# Editing a minibinder against ribosomal protein L12

The target is ribosomal protein L12 from Hexamitinae.

Target sequence: MPPKVDPNGEFDLYLRVKGGVALPAQSIAPKVGPYGLNPKMVGDKIMQETAAQGYKGIKVSIRLHSKQRQPTVFILPSSSTLIIKALKEGPRSEPKGTAHTHEGTIPFESIIDIAKQLRFKSYSQELSGTVREILGTCHSIGCNVNYNNSVMHPHDLIEKIQDGEVDVPQYDAPVDQLA

Starting binder sequence: DDEFYEDLDELLEYGYYVLKGFRERFQKIKEKEEENGELNEEELRILFSSMYEMFKYMKEELEKILKKNQ

In silico complex, binder last:
């Protein structure tokens, strides 16, 4: 007689949503209803969690983890969402007063931190390559970078890194492995 | 076009997370089968359905990106 794995309704669903905004049930129900989850409850949890983590108004990827029909929301960072969030939060020593989004200036130290968070999915063998990927995203978003108290266009900073004029720390994070 | 590259990059990052998650979920399903001696057919069915929906979503989004840049 095989043992029954009794609370095994464990699964993950993946969504892209605008954070902190009421999600129309019409957009949620087809994605979660077949799996036995209440669309209104899920939508409310997504709105609450994304707002609480500072993603209001920012399109983000999420992992909806369900175990025993209890959904938990995990926010999955991407290059653009981390950059946009950093721009909206401003420097950590300042209260948020700047509302603007894609034309601000991000400190280079924040780009290093973002690159470290996203290292696991980078094609590059070194952190400097990941940093250049993030700078490419900065260009697409339209933000500039504060490097050594000088505001630089992302393309100019990419060139300086390629030329060896900017030192990027070595970082030996585990490479993402598909087990 | 900057908007095209941003849209494509965001779609690819979404796909990366989802594929990584599917592989991890499949590994956990296999581990439970080894522990319990029987396959959890509901969890496996949900995994396949989620994979189908993800590929469908990515196809639709890629088509939107391509149309936008015609």
């Amino acid at each position: 007689m095989p043992p029954k794995v009794d609370p095994n309704g464990e699964f993950d669903l993946y969504l892209r949503v605008k954070g902190g905004v009421a999600l129309p049930a019409q957009s949620i129900a087809p994605k979660v209803g077949p799996y036995g989850l209440n669309p209104k409850m899920v939508g409310d949890k997504i709105m609450q969690e994304t707002a609480a983590q500072g993603y209001k108004g920012i399109k983000v990827s999420i992992r909806l983890h369900s175990k025993q029909r209890q959904p938990t929301v995990f926010i999955l960072p991407s290059s653009s969402t981390l950059i946009i969030k950093a721009l909206k939060e401003g420097p950590r020593s300042e209260p948020k007063g700047t509302a603007h989004t894609h034309e601000g200036t991000i400190p280079f130290e924040s780009i290093i931190d973002i690159a470290k968070q996203l290292r696991f999915k980078s094609y590059s063998q070194e952190l400097s390559g990941t940093v250049r990927e993030i700078l490419g995203t900065c260009h697409s978003i339209g933000c500039n970078v504060n490097y050594n108290n000088s505001v630089m266009h992302p393309h100019d900073l990419i060139e300086k890194i390629q030329d060896g004029e900017v030192d990027v720390p070595q970082y030996d994070a585990p490479v993402d492995q598909l087990a | 076009d900057d908007e095209f590259y941003e849209d494509l990059d965001e779609l690819l990052e979404y796909g990366y997370y989802v594929l990584k998650g599917f592989r991890e979920r499949f590994q956990k399903i296999k581990e439970k089968e080894e522990e319990n001696g029987e396959l959890n057919e509901e969890e496996l069915r949900i995994l396949f359905s989620s994979m189908y929906e993800m590929f469908k979503y990515m196809k639709e989004e890629l088509e939107k990106i391509l149309k936008k840049n015609q």

Every structure and binding outcome here is a prediction from a modeled interface, not a measurement.

## Trial 1: R25Y and S50M

Binder R25 lies in helix 1 and S50 in helix 2. Neither has assignable contacts, because the starting binder, the initial working design, cannot be placed reliably on the target. R25Y and S50M are predicted to leave it about equally potent at binding. Y25 finds no lasting partner and M50 only grazes target D12, which may explain why little changes. Neither edit is kept.

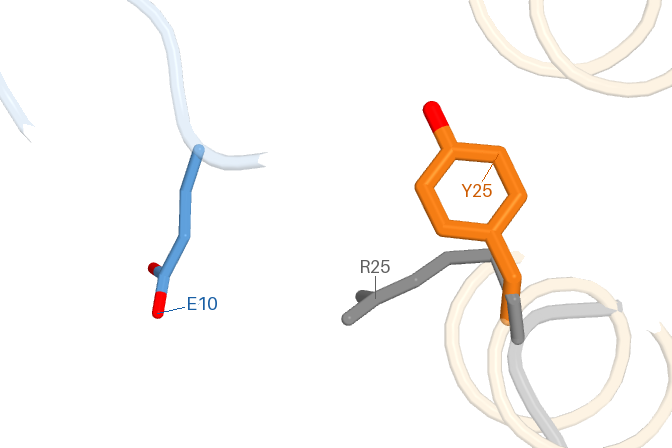
R25Y near target E10, with the old binder laid onto the new pose, the old side chain gray, the new one orange and the target's residues blue. In every panel, a dashed line is a polar contact in that particular model; some don't hold up in repeat predictions, and the text doesn't count them.

## Trial 2: R23Y and Y57M

R23Y removes a charge from helix 1 and Y57M a ring from helix 2, where contacts are likewise unknown. The variant is expected to show weaker binding than the working design. It also lacks a dependable pose, so contacts cannot explain the decline. Both edits are dropped.

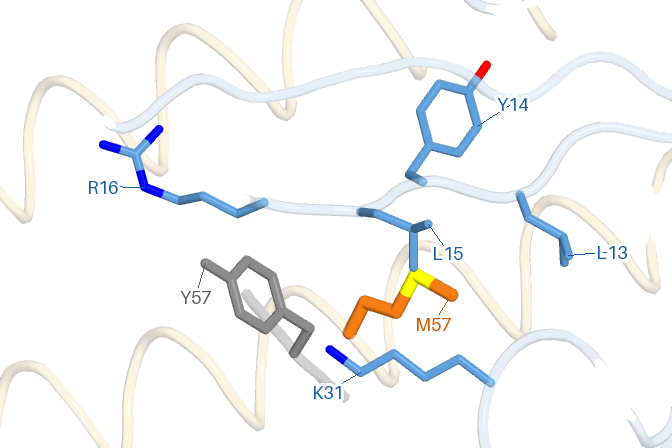
Y57M with target L13, Y14, L15, R16 and K31.

## Trial 3: N40Q

N40Q lengthens an amide side chain in the binder's loop that has no known partner. For this variant, predicted binding persists essentially unchanged. Q40 makes no consistent contact with the target, and the edit is set aside.

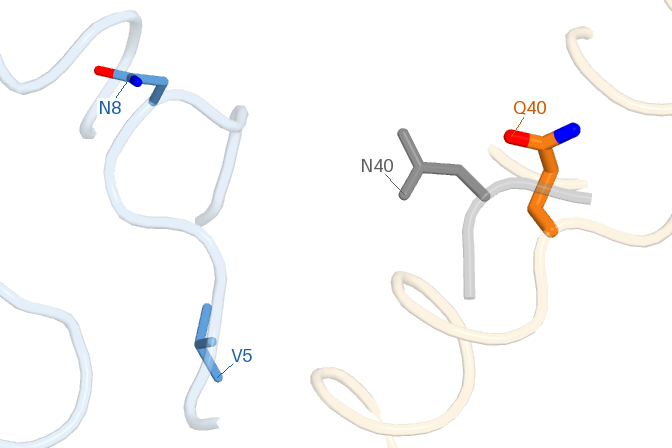
N40Q with target V5 and N8.

## Trial 4: I46L

I46L moves the branch point of a hydrophobic helix 2 side chain whose contacts are undefined. The computed annotation is roughly affinity-neutral. L46 rests against target V5 and Y35, but this packing apparently adds too little to matter. I46 stays.

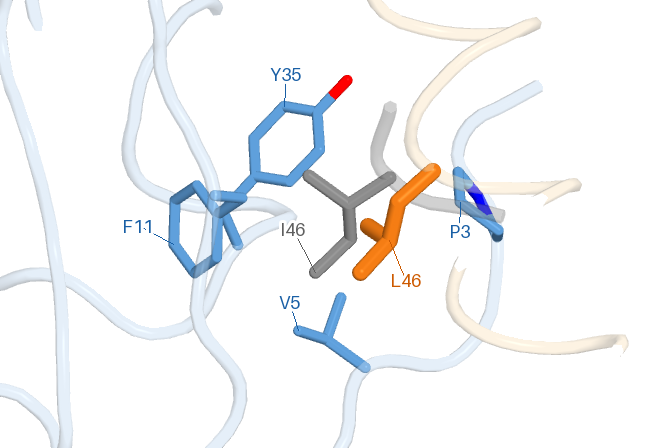
I46L with target P3, V5, F11 and Y35.

## Trial 5: E38S

E38S replaces an acidic loop residue, again without assignable contacts, with a small neutral one. The modeled binder remains about as potent at binding as the working design. Its placement is still uncertain, leaving no contacts to interpret, and the edit is not kept.

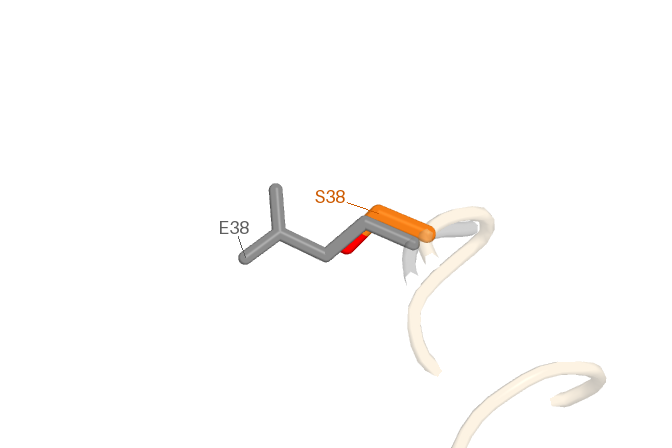
E38S, with the old binder laid onto the new pose and no target residue near enough to draw.

## Trial 6: M54Q

M54Q exchanges a helix 2 methionine of unknown contacts for a polar side chain of similar length. The variant is expected to show stronger binding than the working design. The binder now has a defined pose, with Q54 lying against target Y14 and hydrogen-bonding to its backbone. An amide can pair with exposed backbone groups on a strand far better than methionine can, which plausibly fixes the helix in place. M54Q enters the working design.

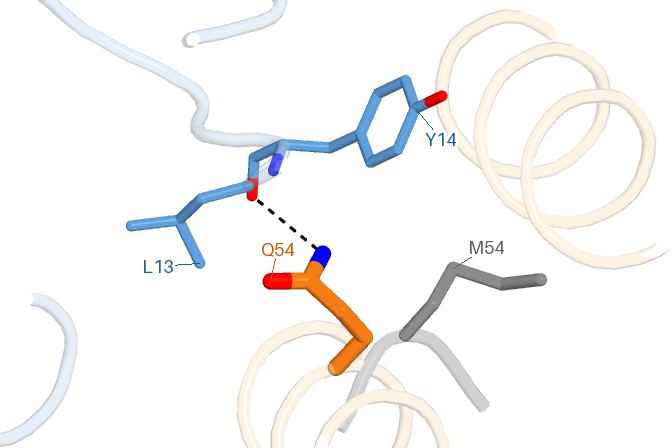
M54Q with target L13 and Y14.

## Trial 7: R25Y

Binder R25 now forms a salt bridge with target D12 and a hydrogen bond to the backbone of target E10. For the R25Y variant, predicted binding deteriorates. The pose becomes uncertain, probably because neutral tyrosine cannot replace the charge pair. In trial 1 there was no established salt bridge to lose, which may be why the edit was tolerated there. R25 stays.

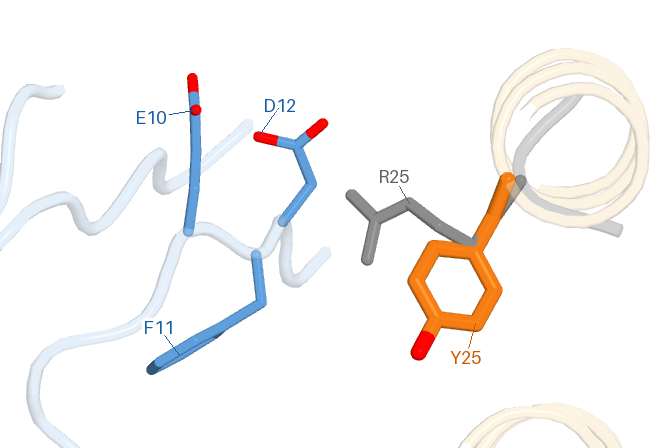
R25Y with target E10, F11 and D12.

## Trial 8: E10D and Y57F

E10D shortens a helix 1 residue that hydrogen-bonds to target S78 and S80. Y57F removes the hydroxyl from a tyrosine that packs against target L15 and K31 and hydrogen-bonds to the backbone of target R16. The pair is annotated as affinity-reducing in the prediction. No reliable pose remains. Shorter reach or the missing hydroxyl could each break hydrogen bonds, but their effects cannot be separated. Both edits are dropped.

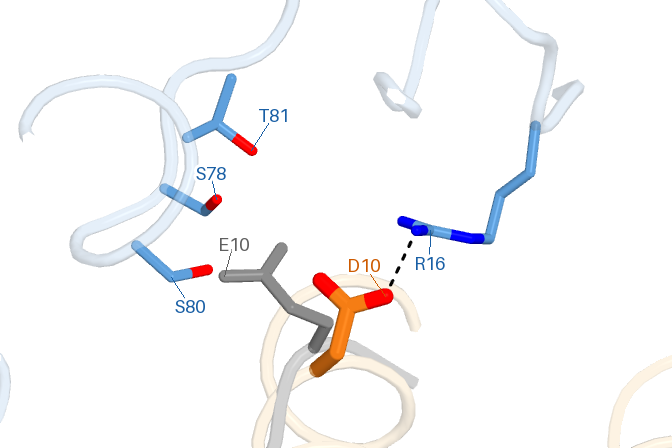
E10D with target R16, S78, S80 and T81.

## Trial 9: Y17V and E53D

Binder Y17, in helix 1, lies against target L76, P77 and F120 and hydrogen-bonds to the P77 backbone. Binder E53, in helix 2, has no stable partner. Y17V and E53D are predicted to leave the binder about as potent at binding as the working design.

V17 touches target L76 and K121, and D53 hydrogen-bonds to target Y35. The pose shifts: binder E13 meets target K121, binder F22 meets target Y14, and binder R25 forms a salt bridge with target E10, while binder Y14 loses its hold on target Y14 and L15. Gains and losses seem to cancel, and neither edit is kept.

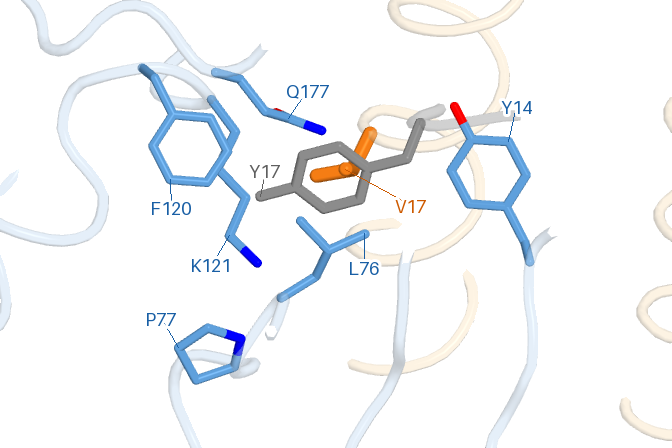
Y17V with target Y14, L76, P77, F120, K121 and Q177.

## Trial 10: L11K and Y14K

These edits put two lysines into helix 1. Binder L11 only brushes target R16, whereas binder Y14 packs against target Y14, L15, R16 and S61 and hydrogen-bonds to the backbone of target Y14. The variant is expected to show far weaker binding than the working design. It no longer has a defined pose. Losing the ring and bringing positive charge near target R16 are both plausible causes. The edits are discarded.

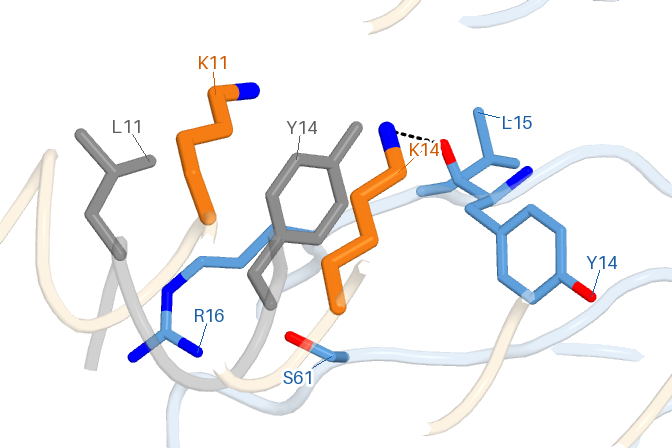
Y14K and L11K with target Y14, L15, R16 and S61.

## Trial 11: Y5F and L11I

In helix 1, Y5F removes a hydroxyl from a residue with no lasting target contact, and L11I reshapes the side chain that grazes target R16. For this variant, predicted binding improves. F5 still has no steady partner and I11 still only grazes target R16, so the contacts do not explain the gain. Both edits are carried forward.

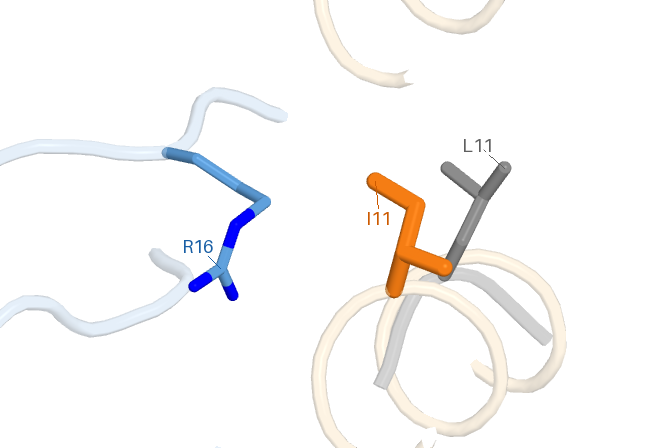
L11I with target R16.

## Trial 12: V18K

Binder V18, in helix 1, sits against target Y14. The computed annotation for V18K is strongly affinity-reducing. The binder loses its defined placement, probably because a long, charged side chain is costly to bury where compact valine met the aromatic residue. V18 stays.

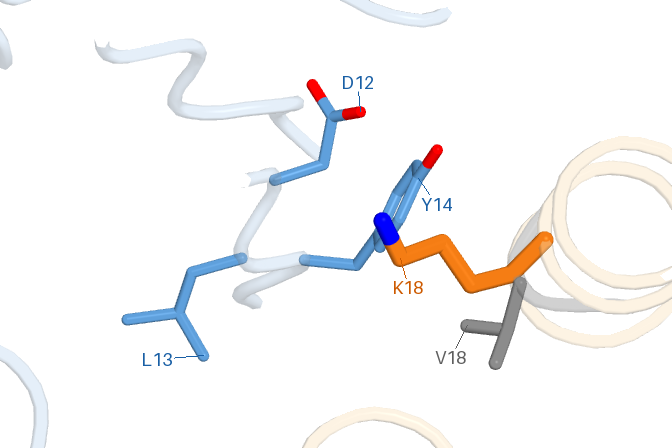
V18K with target D12, L13 and Y14, the variant laid onto the earlier design's pose.

## Trial 13: Y14D and Q54E

Binder Y14 and Q54 both pack against target Y14 and hydrogen-bond to its backbone, and the tyrosine also touches target L15, R16 and S61. Y14D and Q54E are predicted to render the binder far less potent at binding than the working design. No dependable pose survives. Aspartate lacks the ring's packing surface, and neither carboxylate can donate a hydrogen bond to a backbone carbonyl, so either edit could be responsible. Both are dropped.

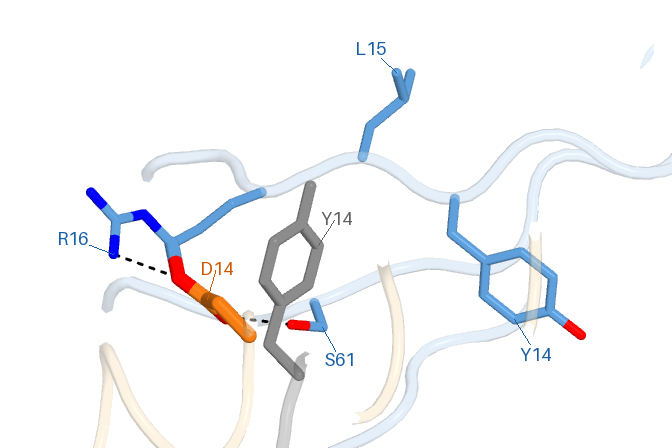
Y14D with target Y14, L15, R16 and S61.

## Trial 14: E13F and I46F

Binder E13, in helix 1, touches target S78 and forms a salt bridge with target K121, while binder I46 touches target P3. The variant with phenylalanine at both positions is expected to show stronger binding than the working design.

F13 lies against target S78, S79, L118 and K121, and F46 against target P3, V5, D6, F11 and Y35. Binder R25 also gains a salt bridge with target D6, and binder E42 reaches target P7. Broader packing seems to outweigh the lost charge pair, although neither ring can be credited alone. Both edits join the working design.

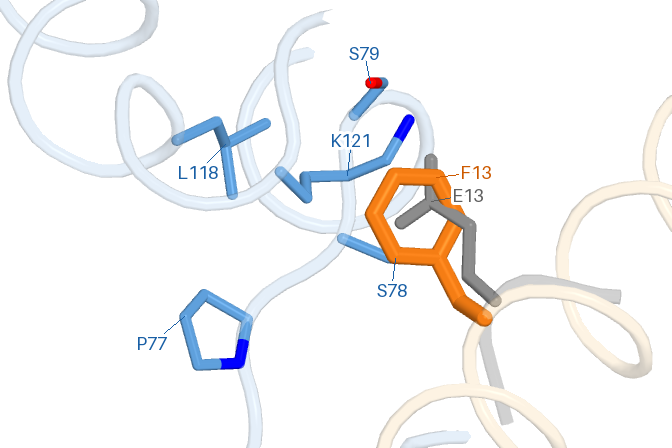
E13F with target P77, S78, S79, L118 and K121.

## Trial 15: D9N and E43Y

Binder D9, in helix 1, lightly touches target S80, and binder E43, in helix 2, brushes target N8. With D9N and E43Y, predicted binding deteriorates sharply. Neither new residue holds a contact. Elsewhere, binder R25 loses its salt bridge with target D6, and binder E42 and E61 lose their packing against target P7 and R16, respectively. Removing the two acids may disturb how the binder sits, but their faint contacts do not account for so large a loss. Both edits are discarded.

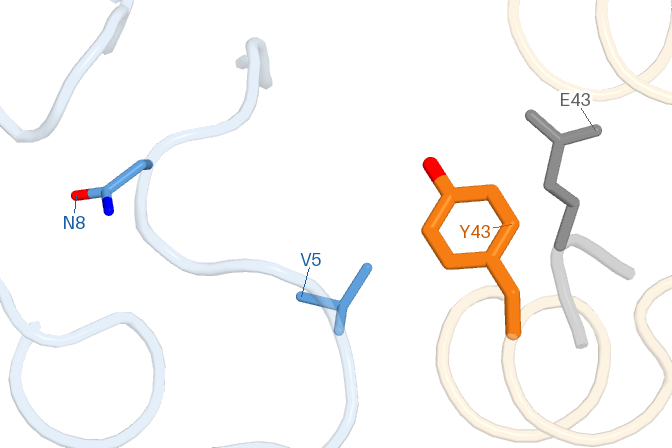
E43Y with target V5 and N8.

## Trial 16: D2L and Y14F

Binder D2, at the start of helix 1, skims target S140. Binder Y14 packs against target Y14, L15 and R16 and retains its hydrogen bond to the target's backbone. The computed annotation for D2L with Y14F is affinity-enhancing. L2 settles against target S140, while F14 gives up the hydrogen bond, keeps the packing and also touches target S61. The gain cannot be assigned to one edit, but it suggests that the ring at position 14 matters more than the hydroxyl. Both edits are kept.

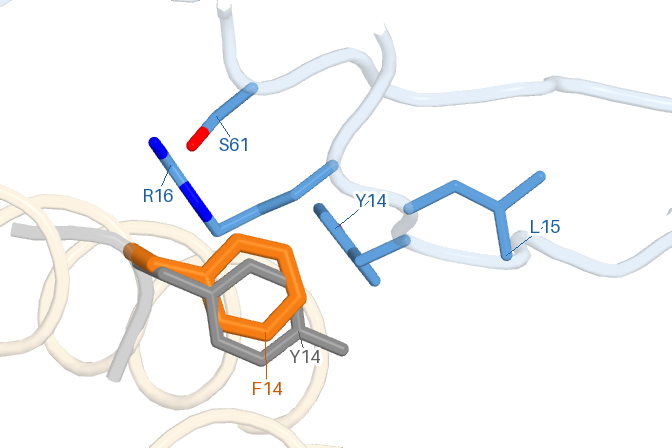
Y14F with target Y14, L15, R16 and S61.

## Trial 17: E6A and R45E

E6A trims a helix 1 side chain that rests on target I141, and R45E reverses the charge of a helix 2 residue with no regular partner. For this variant, predicted binding improves.

The A6 backbone hydrogen-bonds to target S80, and E45 just reaches target K4. Binder D7 gains salt bridges with target R16 and K59. Binder E10 now packs against target V60 but loses its hydrogen bond to target S78, and binder F14 leaves target S61. Alanine may let helix 1 settle closer, and glutamate may suit the nearby lysine, but neither effect is isolated. Both edits are kept.

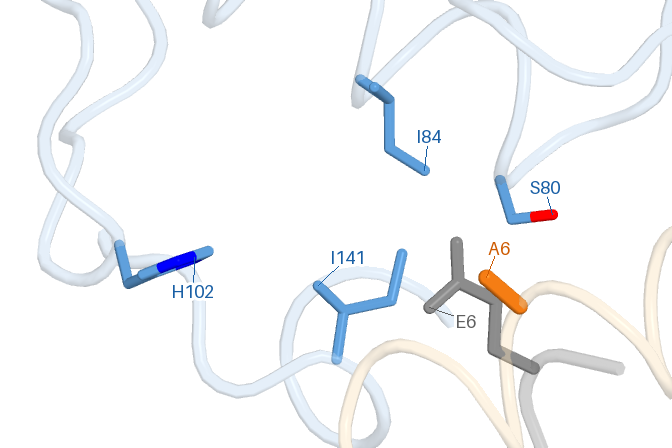
E6A with target S80, I84, H102 and I141.

## The final design and what the target favors

The best design carries D2L, Y5F, E6A, L11I, E13F, Y14F, R45E, I46F and M54Q. It has a confidently modeled interface and is predicted to bind far better than the starting binder.

Final sequence: DLEFFADLDEILFFGYYVLKGFRERFQKIKEKEEENGELNEEELEFLFSSMYEQFKYMKEELEKILKKNQ

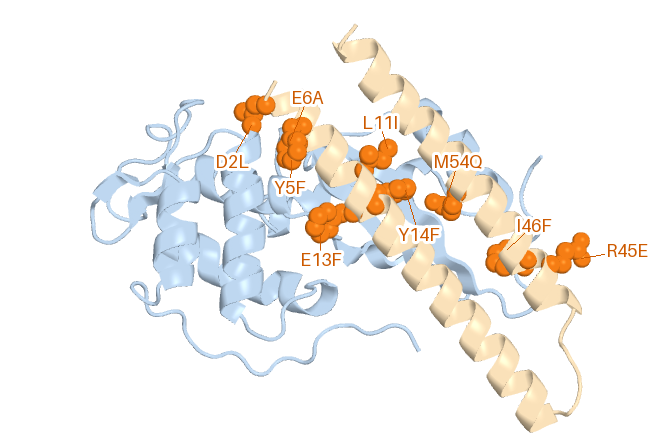
The whole final complex, with the target pale blue, the binder pale orange and the side chains that differ from the start as orange spheres.

The predictions favor a binder that meets the target's Y14–R16 strand with nonpolar packing and neutral hydrogen-bonding groups. On the binder, this means an aromatic ring at 14, a compact hydrophobic residue at 18, glutamine at 54 and probably tyrosine at 57. Two phenylalanines, favored as a pair, extend the interface: F13 toward target L118 and K121, and F46 toward target V5, F11 and Y35. Binder Y17 covers target L76, P77 and F120, though valine is tolerated there alongside E53D.

Around this core, the predictions favor complementary charges. Binder R25 pairs with target D12, and binder D7, E10 and E61 pair with target R16, with D7 also reaching target K59. A small residue at binder position 6 appears to suit the surface near target S80. Binder D9 and E43, which in the final model hydrogen-bond to target S80 and N8 respectively, seem worth preserving.

The predictions disfavor lysine at binder position 18 and replacing R25 with tyrosine once its salt bridge has formed. On the evidence of paired edits, they also argue against placing charge at binder positions 11, 14 and 54, shortening E10 while removing the Y57 hydroxyl, and neutralizing D9 and E43 together.